This site on a CFEM domain-containing extracellular membrane protein from sordariomyceta posed a mixed chemical problem: aromatic loop residues lay close to both positive and negative charges. A binder had to cover nonpolar surface without stranding charged groups away from water.

Target sequence: MKFLFVLLLTASTAYGCGDNAYRCKHPDKSVNDMWKVTHRICDELKEDDCYCSHWAEYYCDPSGDNINEFKRRCNNEGENWYWSEC

Starting minibinder, 67 residues: NYEEDKQFLQLLQHKLRVVQQYYRQLQQQQRQQGSAQVQQQLRDARQEIRETQHLIRIWRRRVRAAQ

A model of the two together, with the target as the first chain:
């Protein structure tokens, strides 16, 4: 319950994702490990997080040239890393 | 630690319920007004469900091992 309360509070402070929101994924990593990568790249690009309600996950909301840069960094994080959209 | 792992497992279980509910809504949309977009959303939801179920299995083992 405490973790769900923290998640709900975080969701209420982040806006909902629209089009062109992305996260980094790896088939063998935890959701937490994947989020750390997504969040780090998003922060490095100085872009905002958004909440993807139908996936119940935080995504990055990059703009302009940072859309392709976010995708590139996800793919380059290491073997078997890739990007996925909301 | 055990408490953090248990809380994360609960988060994954919540996520599964949310995505399964979304999947059911997409199924209803496909029956009423099918489209290529809804078909793609159904495929994405099925994949998300499979991945979430996989993670739940992993985290159940981690929680048990941390007791």
């Amino acid at each position: 319950m405490k973790f769900l309360f923290v998640l709900l509070l975080t969701a209420s402070t982040a806006y909902g994702c629209g089009d062109n929101a992305y996260r980094c994924k790896h088939p063998d990593k935890s959701v937490n490990d994947m989020w750390k990568v997504t969040h780090r790249i998003c922060d490095e690009l100085k872009e905002d997080d958004c909440y993807c309600s139908h996936w119940a996950e935080y995504y990055c909301d990059p703009s302009g040239d940072n859309i392709n840069e976010f995708k590139r960094r996800c793919n380059n994080e290491g073997e078997n890393w890739y990007w996925s959209e909301c | 630690n055990y408490e953090e792992d248990k809380q994360f497992l609960q988060l994954l279980q919540h996520k599964l319920r949310v995505v399964q509910q979304y999947y059911r809504q997409l199924q209803q949309q496909q029956r009423q007004q099918g489209s290529a977009q809804v078909q793609q959303q159904l495929r994405d939801a099925r994949q998300e469900i499979r991945e979430t179920q996989h993670l739940i299995r992993i985290w159940r083992r981690r929680v048990r091992a941390a007791q």

All structures, and every gain, loss or neutral effect below, were computational estimates rather than measurements. Each step made one substitution in the binder and was compared with the baseline, the best design up to that point.

## Step 1: K15A

K15A shortened a helix 1 lysine that formed a salt bridge with target E57, hydrogen-bonded to the W55 backbone and rested against A56. With alanine in place, the binder was predicted to underperform the baseline. No reliable binding arrangement emerged. Losing both polar links probably outweighed any relief of repulsion from nearby target R23.

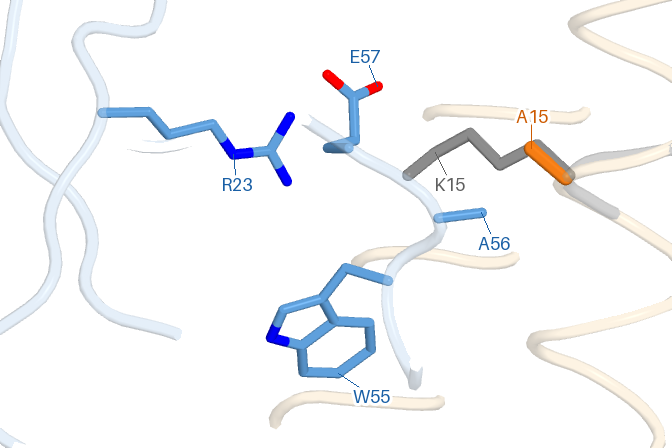
K15A overlaid on the earlier pose, with the old side chain gray, the new one orange, and target R23, W55, A56 and E57 blue. Each close-up shows one of several predicted models, with close polar atoms joined by dashes; only those that persist from model to model count as bonds in the text.

## Step 2: V19G

V19G removed a helix 1 side chain that lay against target W55. The variant was computed to be strongly affinity-enhancing and became the baseline. Glycine only grazed target H54 and W55. Binder K15 lost its unfavorable proximity to target R23 and its packing on E57, while binder F8 left target V31. Glycine usually destabilizes helices, but here it may have made room for the target loop.

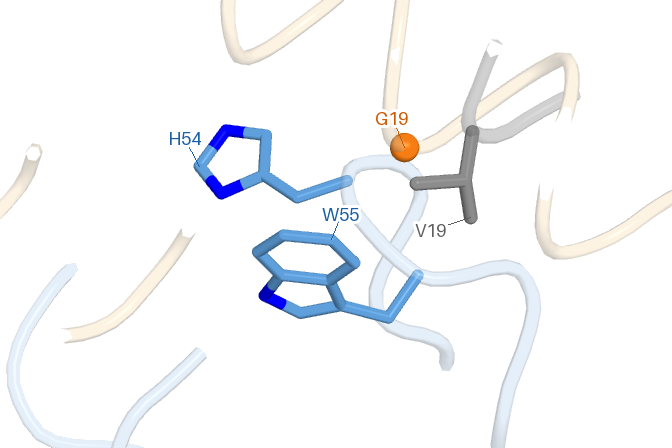
V19G beside target H54 and W55.

## Step 3: E48F

E48F replaced a helix 2 glutamate that paired with target R23 and K25 and touched W55. In the prediction, the variant behaved as a severely compromised binder. It could not be placed with confidence, plausibly because phenylalanine could sustain neither salt bridge.

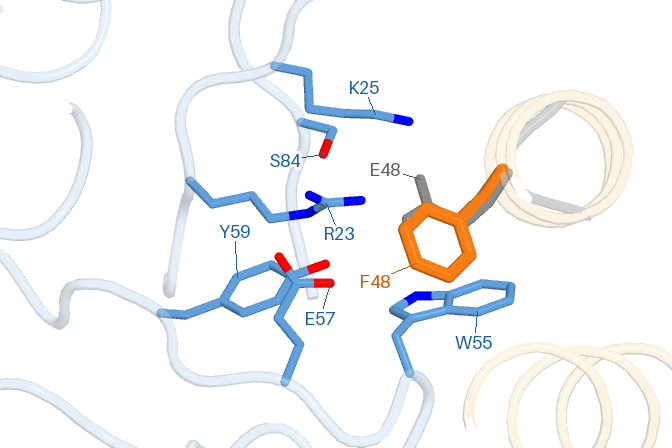
E48F on the earlier pose, near target R23, K25, W55 and E57.

## Step 4: G19Y

G19Y put a large ring where glycine had skimmed target H54 and W55. The modelled complex was likely much looser than with the baseline. Its geometry was uncertain, but tyrosine presumably filled space that the loop needed.

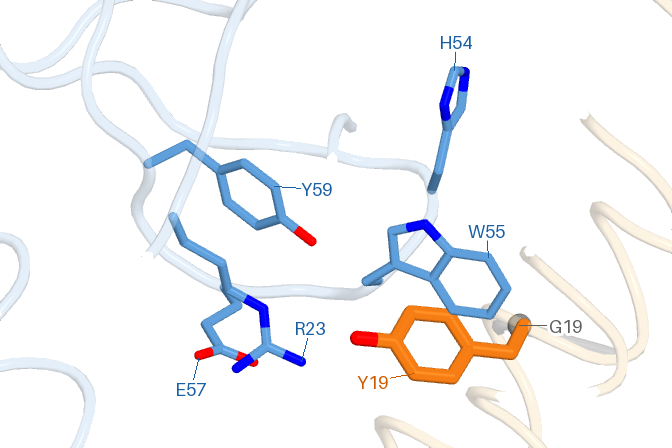
G19Y on the earlier pose, near target R23, H54, W55 and E57.

## Step 5: G19N

G19N placed a smaller, polar side chain at the same spot beside target H54 and W55. There was reason to expect far weaker binding. No dependable pose was found, suggesting that even asparagine was poorly accommodated against the loop.

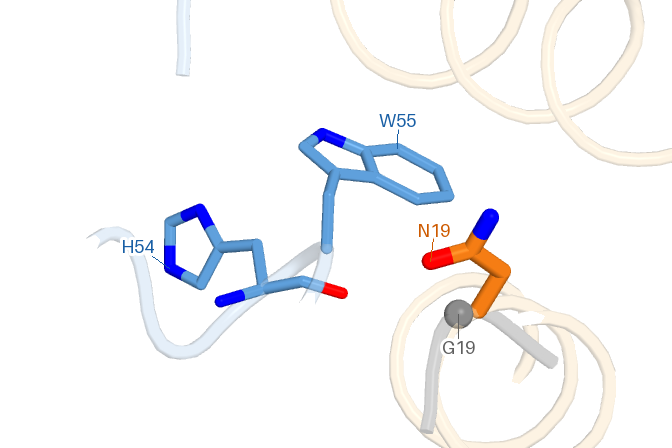
G19N on the earlier pose, with target H54 and W55.

## Step 6: L11S

L11S changed a helix 1 leucine that had no persistent target contact. With serine in place, the binder was predicted to fall short of the baseline. Serine found no lasting partner either, so contacts did not explain the loss. Its lower helix propensity may have contributed.

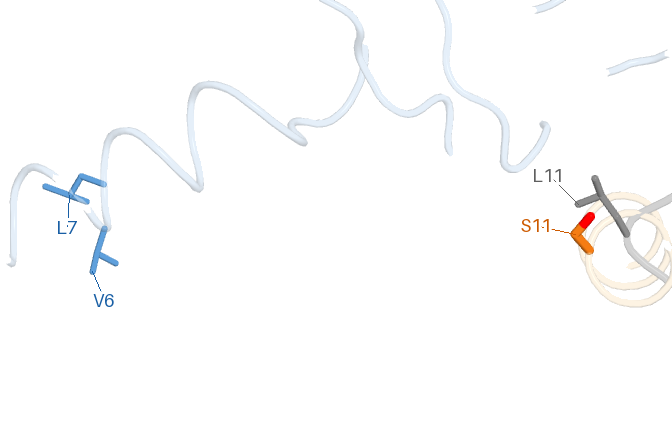
L11S with target V6 and L7.

## Step 7: Y22D

Y22D exchanged a helix 1 tyrosine, nestled against target H54 and W55, for a short acid. The variant was computed to be sharply affinity-lowering. It had no well-defined binding mode, probably because aspartate lacked the broad face that had covered those rings.

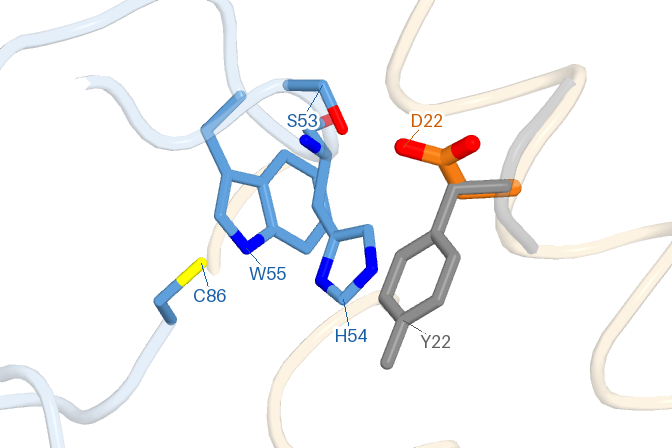
Y22D on the earlier pose, near target S53, H54, W55 and C86.

## Step 8: A45Y

A45Y enlarged a helix 2 alanine whose methyl group met target W55. As modelled, the variant behaved as a much poorer binder than the baseline. Its placement was unresolved, and a clash between the new ring and that tryptophan seemed likely.

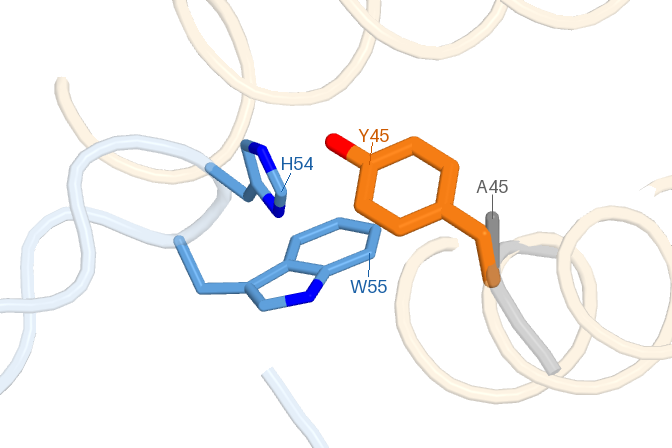
A45Y on the earlier pose, beside target H54 and W55.

## Step 9: K15S

K15S substituted serine for the lysine linked to target E57 and the W55 backbone. The predicted complex was likely far looser than with the baseline. No convincing pose emerged. Serine could donate a hydrogen bond, but like alanine it lacked lysine's charge and reach, which probably accounted for both results.

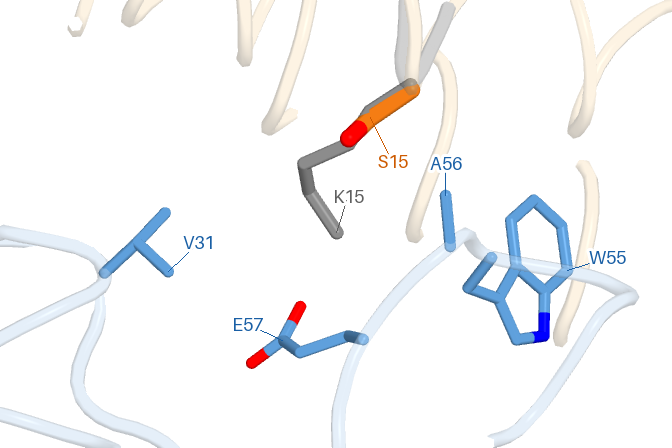
K15S on the earlier pose, near target V31, W55, A56 and E57.

## Step 10: A45L

A45L put a branched hydrocarbon where alanine touched target W55. There was reason to expect much weaker binding, and the binder's position became uncertain. Since leucine is nonpolar and suits helices, size was the likeliest drawback it shared with tyrosine.

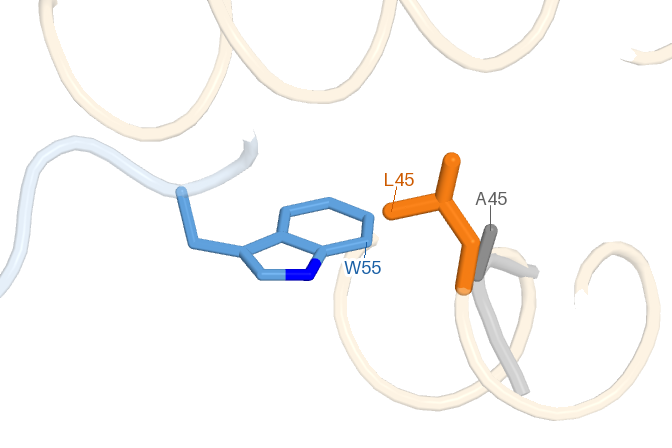
A45L on the earlier pose, next to target W55.

## Step 11: Q7E

Q7E added negative charge at a helix 1 position with no consistent target partner. With glutamate in place, the binder was predicted to roughly match the baseline, and the substitution was not kept. E7 brushed target K2 and binder F8 regained contact with target V31, apparently to little net effect.

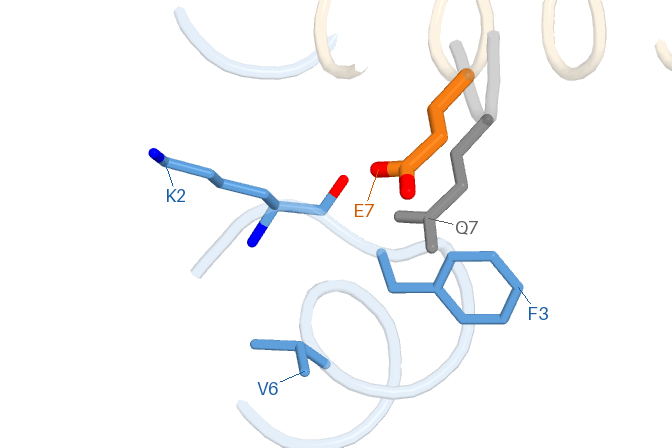
Q7E with target K2, F3 and V6.

## Step 12: Y22T

Y22T kept a hydroxyl but removed the ring lying against target H54 and W55. The variant was computed to be strongly affinity-lowering and gave no trustworthy pose. Together with Y22D, this suggested that the position depended on a large aromatic surface.

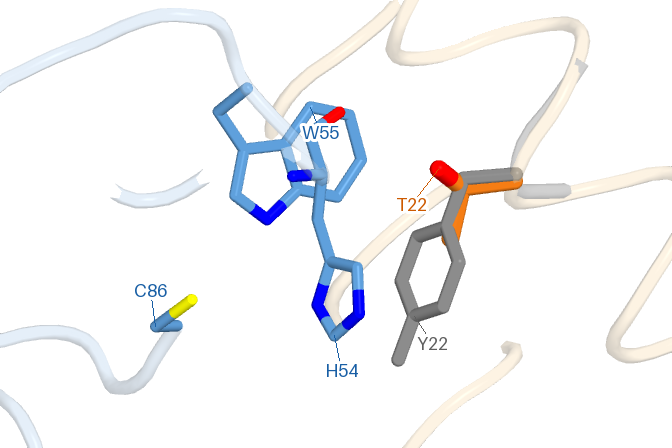
Y22T on the earlier pose, near target H54, W55 and C86.

## Step 13: E48D

E48D removed one methylene from the acid that bridged target R23 and K25 and leaned on W55. The variant behaved computationally as a badly compromised binder. No arrangement could be assigned reliably. Charge alone seemed insufficient, perhaps because aspartate could not reach both partners.

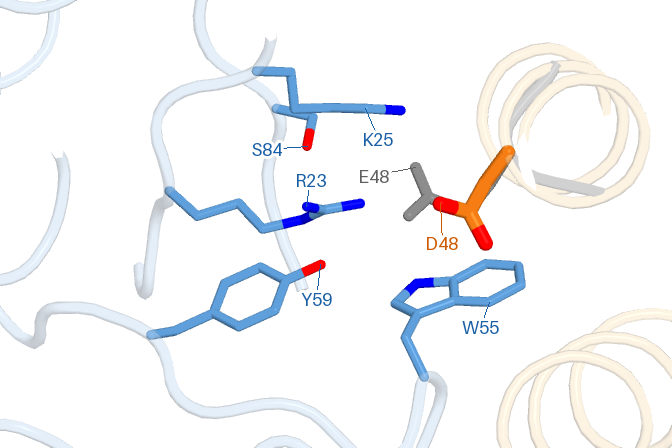
E48D on the earlier pose, near target R23, K25 and W55.

## Step 14: W59Y

W59Y replaced a helix 2 tryptophan that only skimmed target S30. The modelled complex was likely tighter than with the baseline, and the substitution was carried forward alongside V19G. The new tyrosine touched target S30 just as lightly, so the contacts left this gain unexplained.

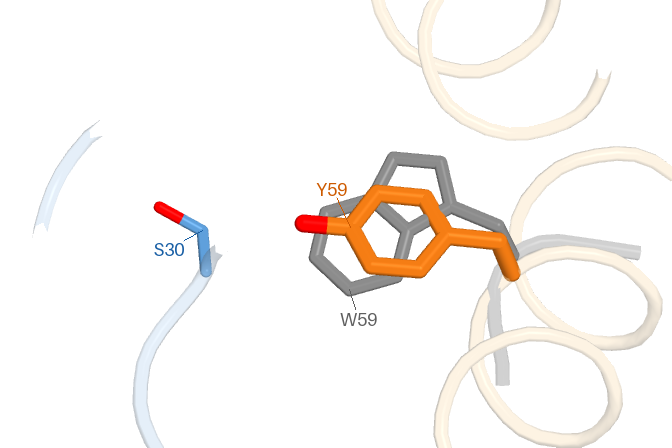
Binder substitution W59Y beside target S30.

## Step 15: E48N

E48N put a neutral amide in place of the glutamate engaging target R23, K25 and W55. There was reason to expect far weaker binding than with the new baseline. The pose was indeterminate. Asparagine lacked both the charge and the length that this position appeared to need.

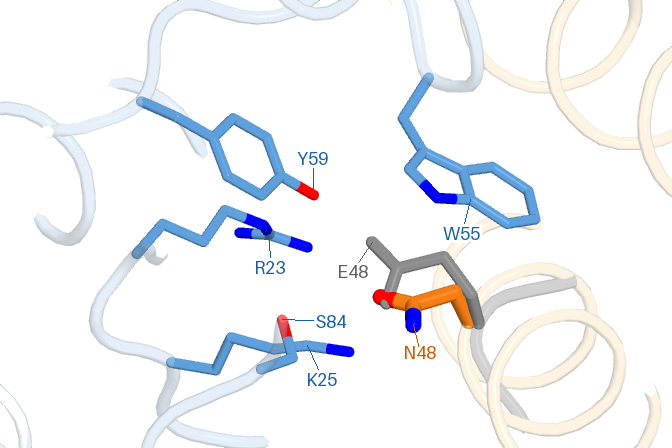
E48N on the earlier pose, with target R23, K25 and W55.

## Step 16: F8E

F8E introduced an acid on helix 1, where phenylalanine made only glancing contact with target N32. In the prediction, the variant behaved as a greatly improved binder, and it became the baseline. E8 settled against target S30 and V31 and hydrogen-bonded to the V31 backbone. Binder L11 now met target V31, binder H54 hydrogen-bonded to target D28, and binder L55 rested on that same aspartate. Binder E48 also lost its close approach to the like-charged target E57. A carboxylate can accept a backbone hydrogen bond, and this anchor may have helped seat both helices.

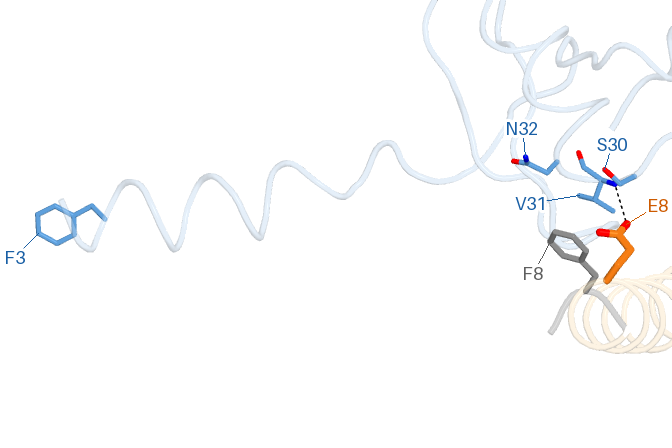
F8E with target F3, S30, V31 and N32.

## Step 17: G19Y

G19Y, now in a binder carrying W59Y and F8E, replaced the glycine that lightly touched target H54 and W55. With tyrosine in place, the binder was predicted to underperform the baseline by a wide margin. Y19 lay against target W55 and hydrogen-bonded to its backbone, and binder K15 gained a hydrogen bond to the backbone of target A56. However, binder I49 lost its contact with target W55, and binder E51 its hydrogen bond to target Y82. The added bulk seemed to gain helix 1 contacts at the expense of the fit along helix 2.

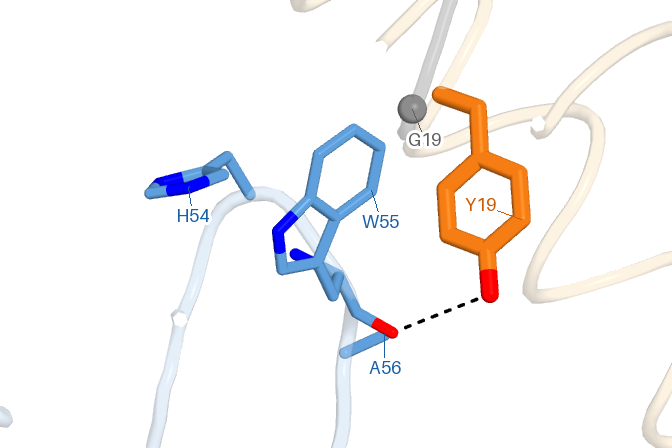
G19Y with target H54, W55 and A56.

## The resulting design

The best design carried F8E, V19G and W59Y and was predicted to bind far better than the starting one, with a confidently modelled interface.

Final sequence: NYEEDKQELQLLQHKLRVGQQYYRQLQQQQRQQGSAQVQQQLRDARQEIRETQHLIRIYRRRVRAAQ

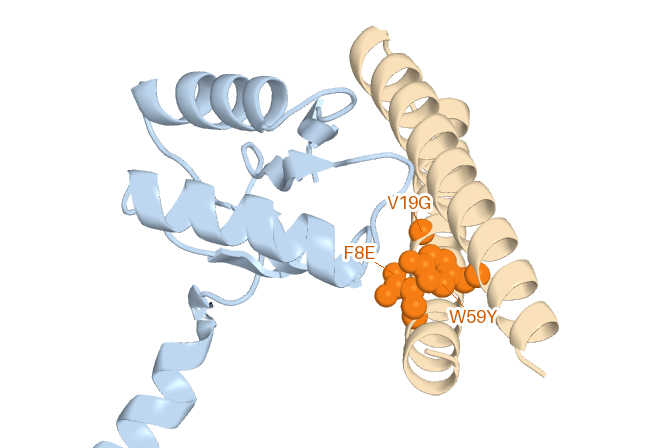
The final complex, with the target pale blue, the binder pale orange and the side chains that differ from the start shown as orange spheres.

The predictions favored a binder shaped closely around target W55. That meant an aromatic ring at binder position 22, glycine at 19 and a small alanine at 45, with I49 adding nonpolar contact. Beside this cluster, they favored long, complementary charges: binder K15 reaching target E57 and the W55 backbone, and binder E48 bridging target R23 and K25. Binder E51 also paired with target K25, although it was never varied.

Near target S30 and V31, the predictions preferred a hydrogen-bonding glutamate to phenylalanine at binder position 8. For less clear reasons, they also preferred leucine to serine at 11 and tyrosine to tryptophan at 59. They argued against adding bulk at 19 or 45, trading the ring at 22 for a short polar group, and shortening or neutralizing the side chains at 15 and 48.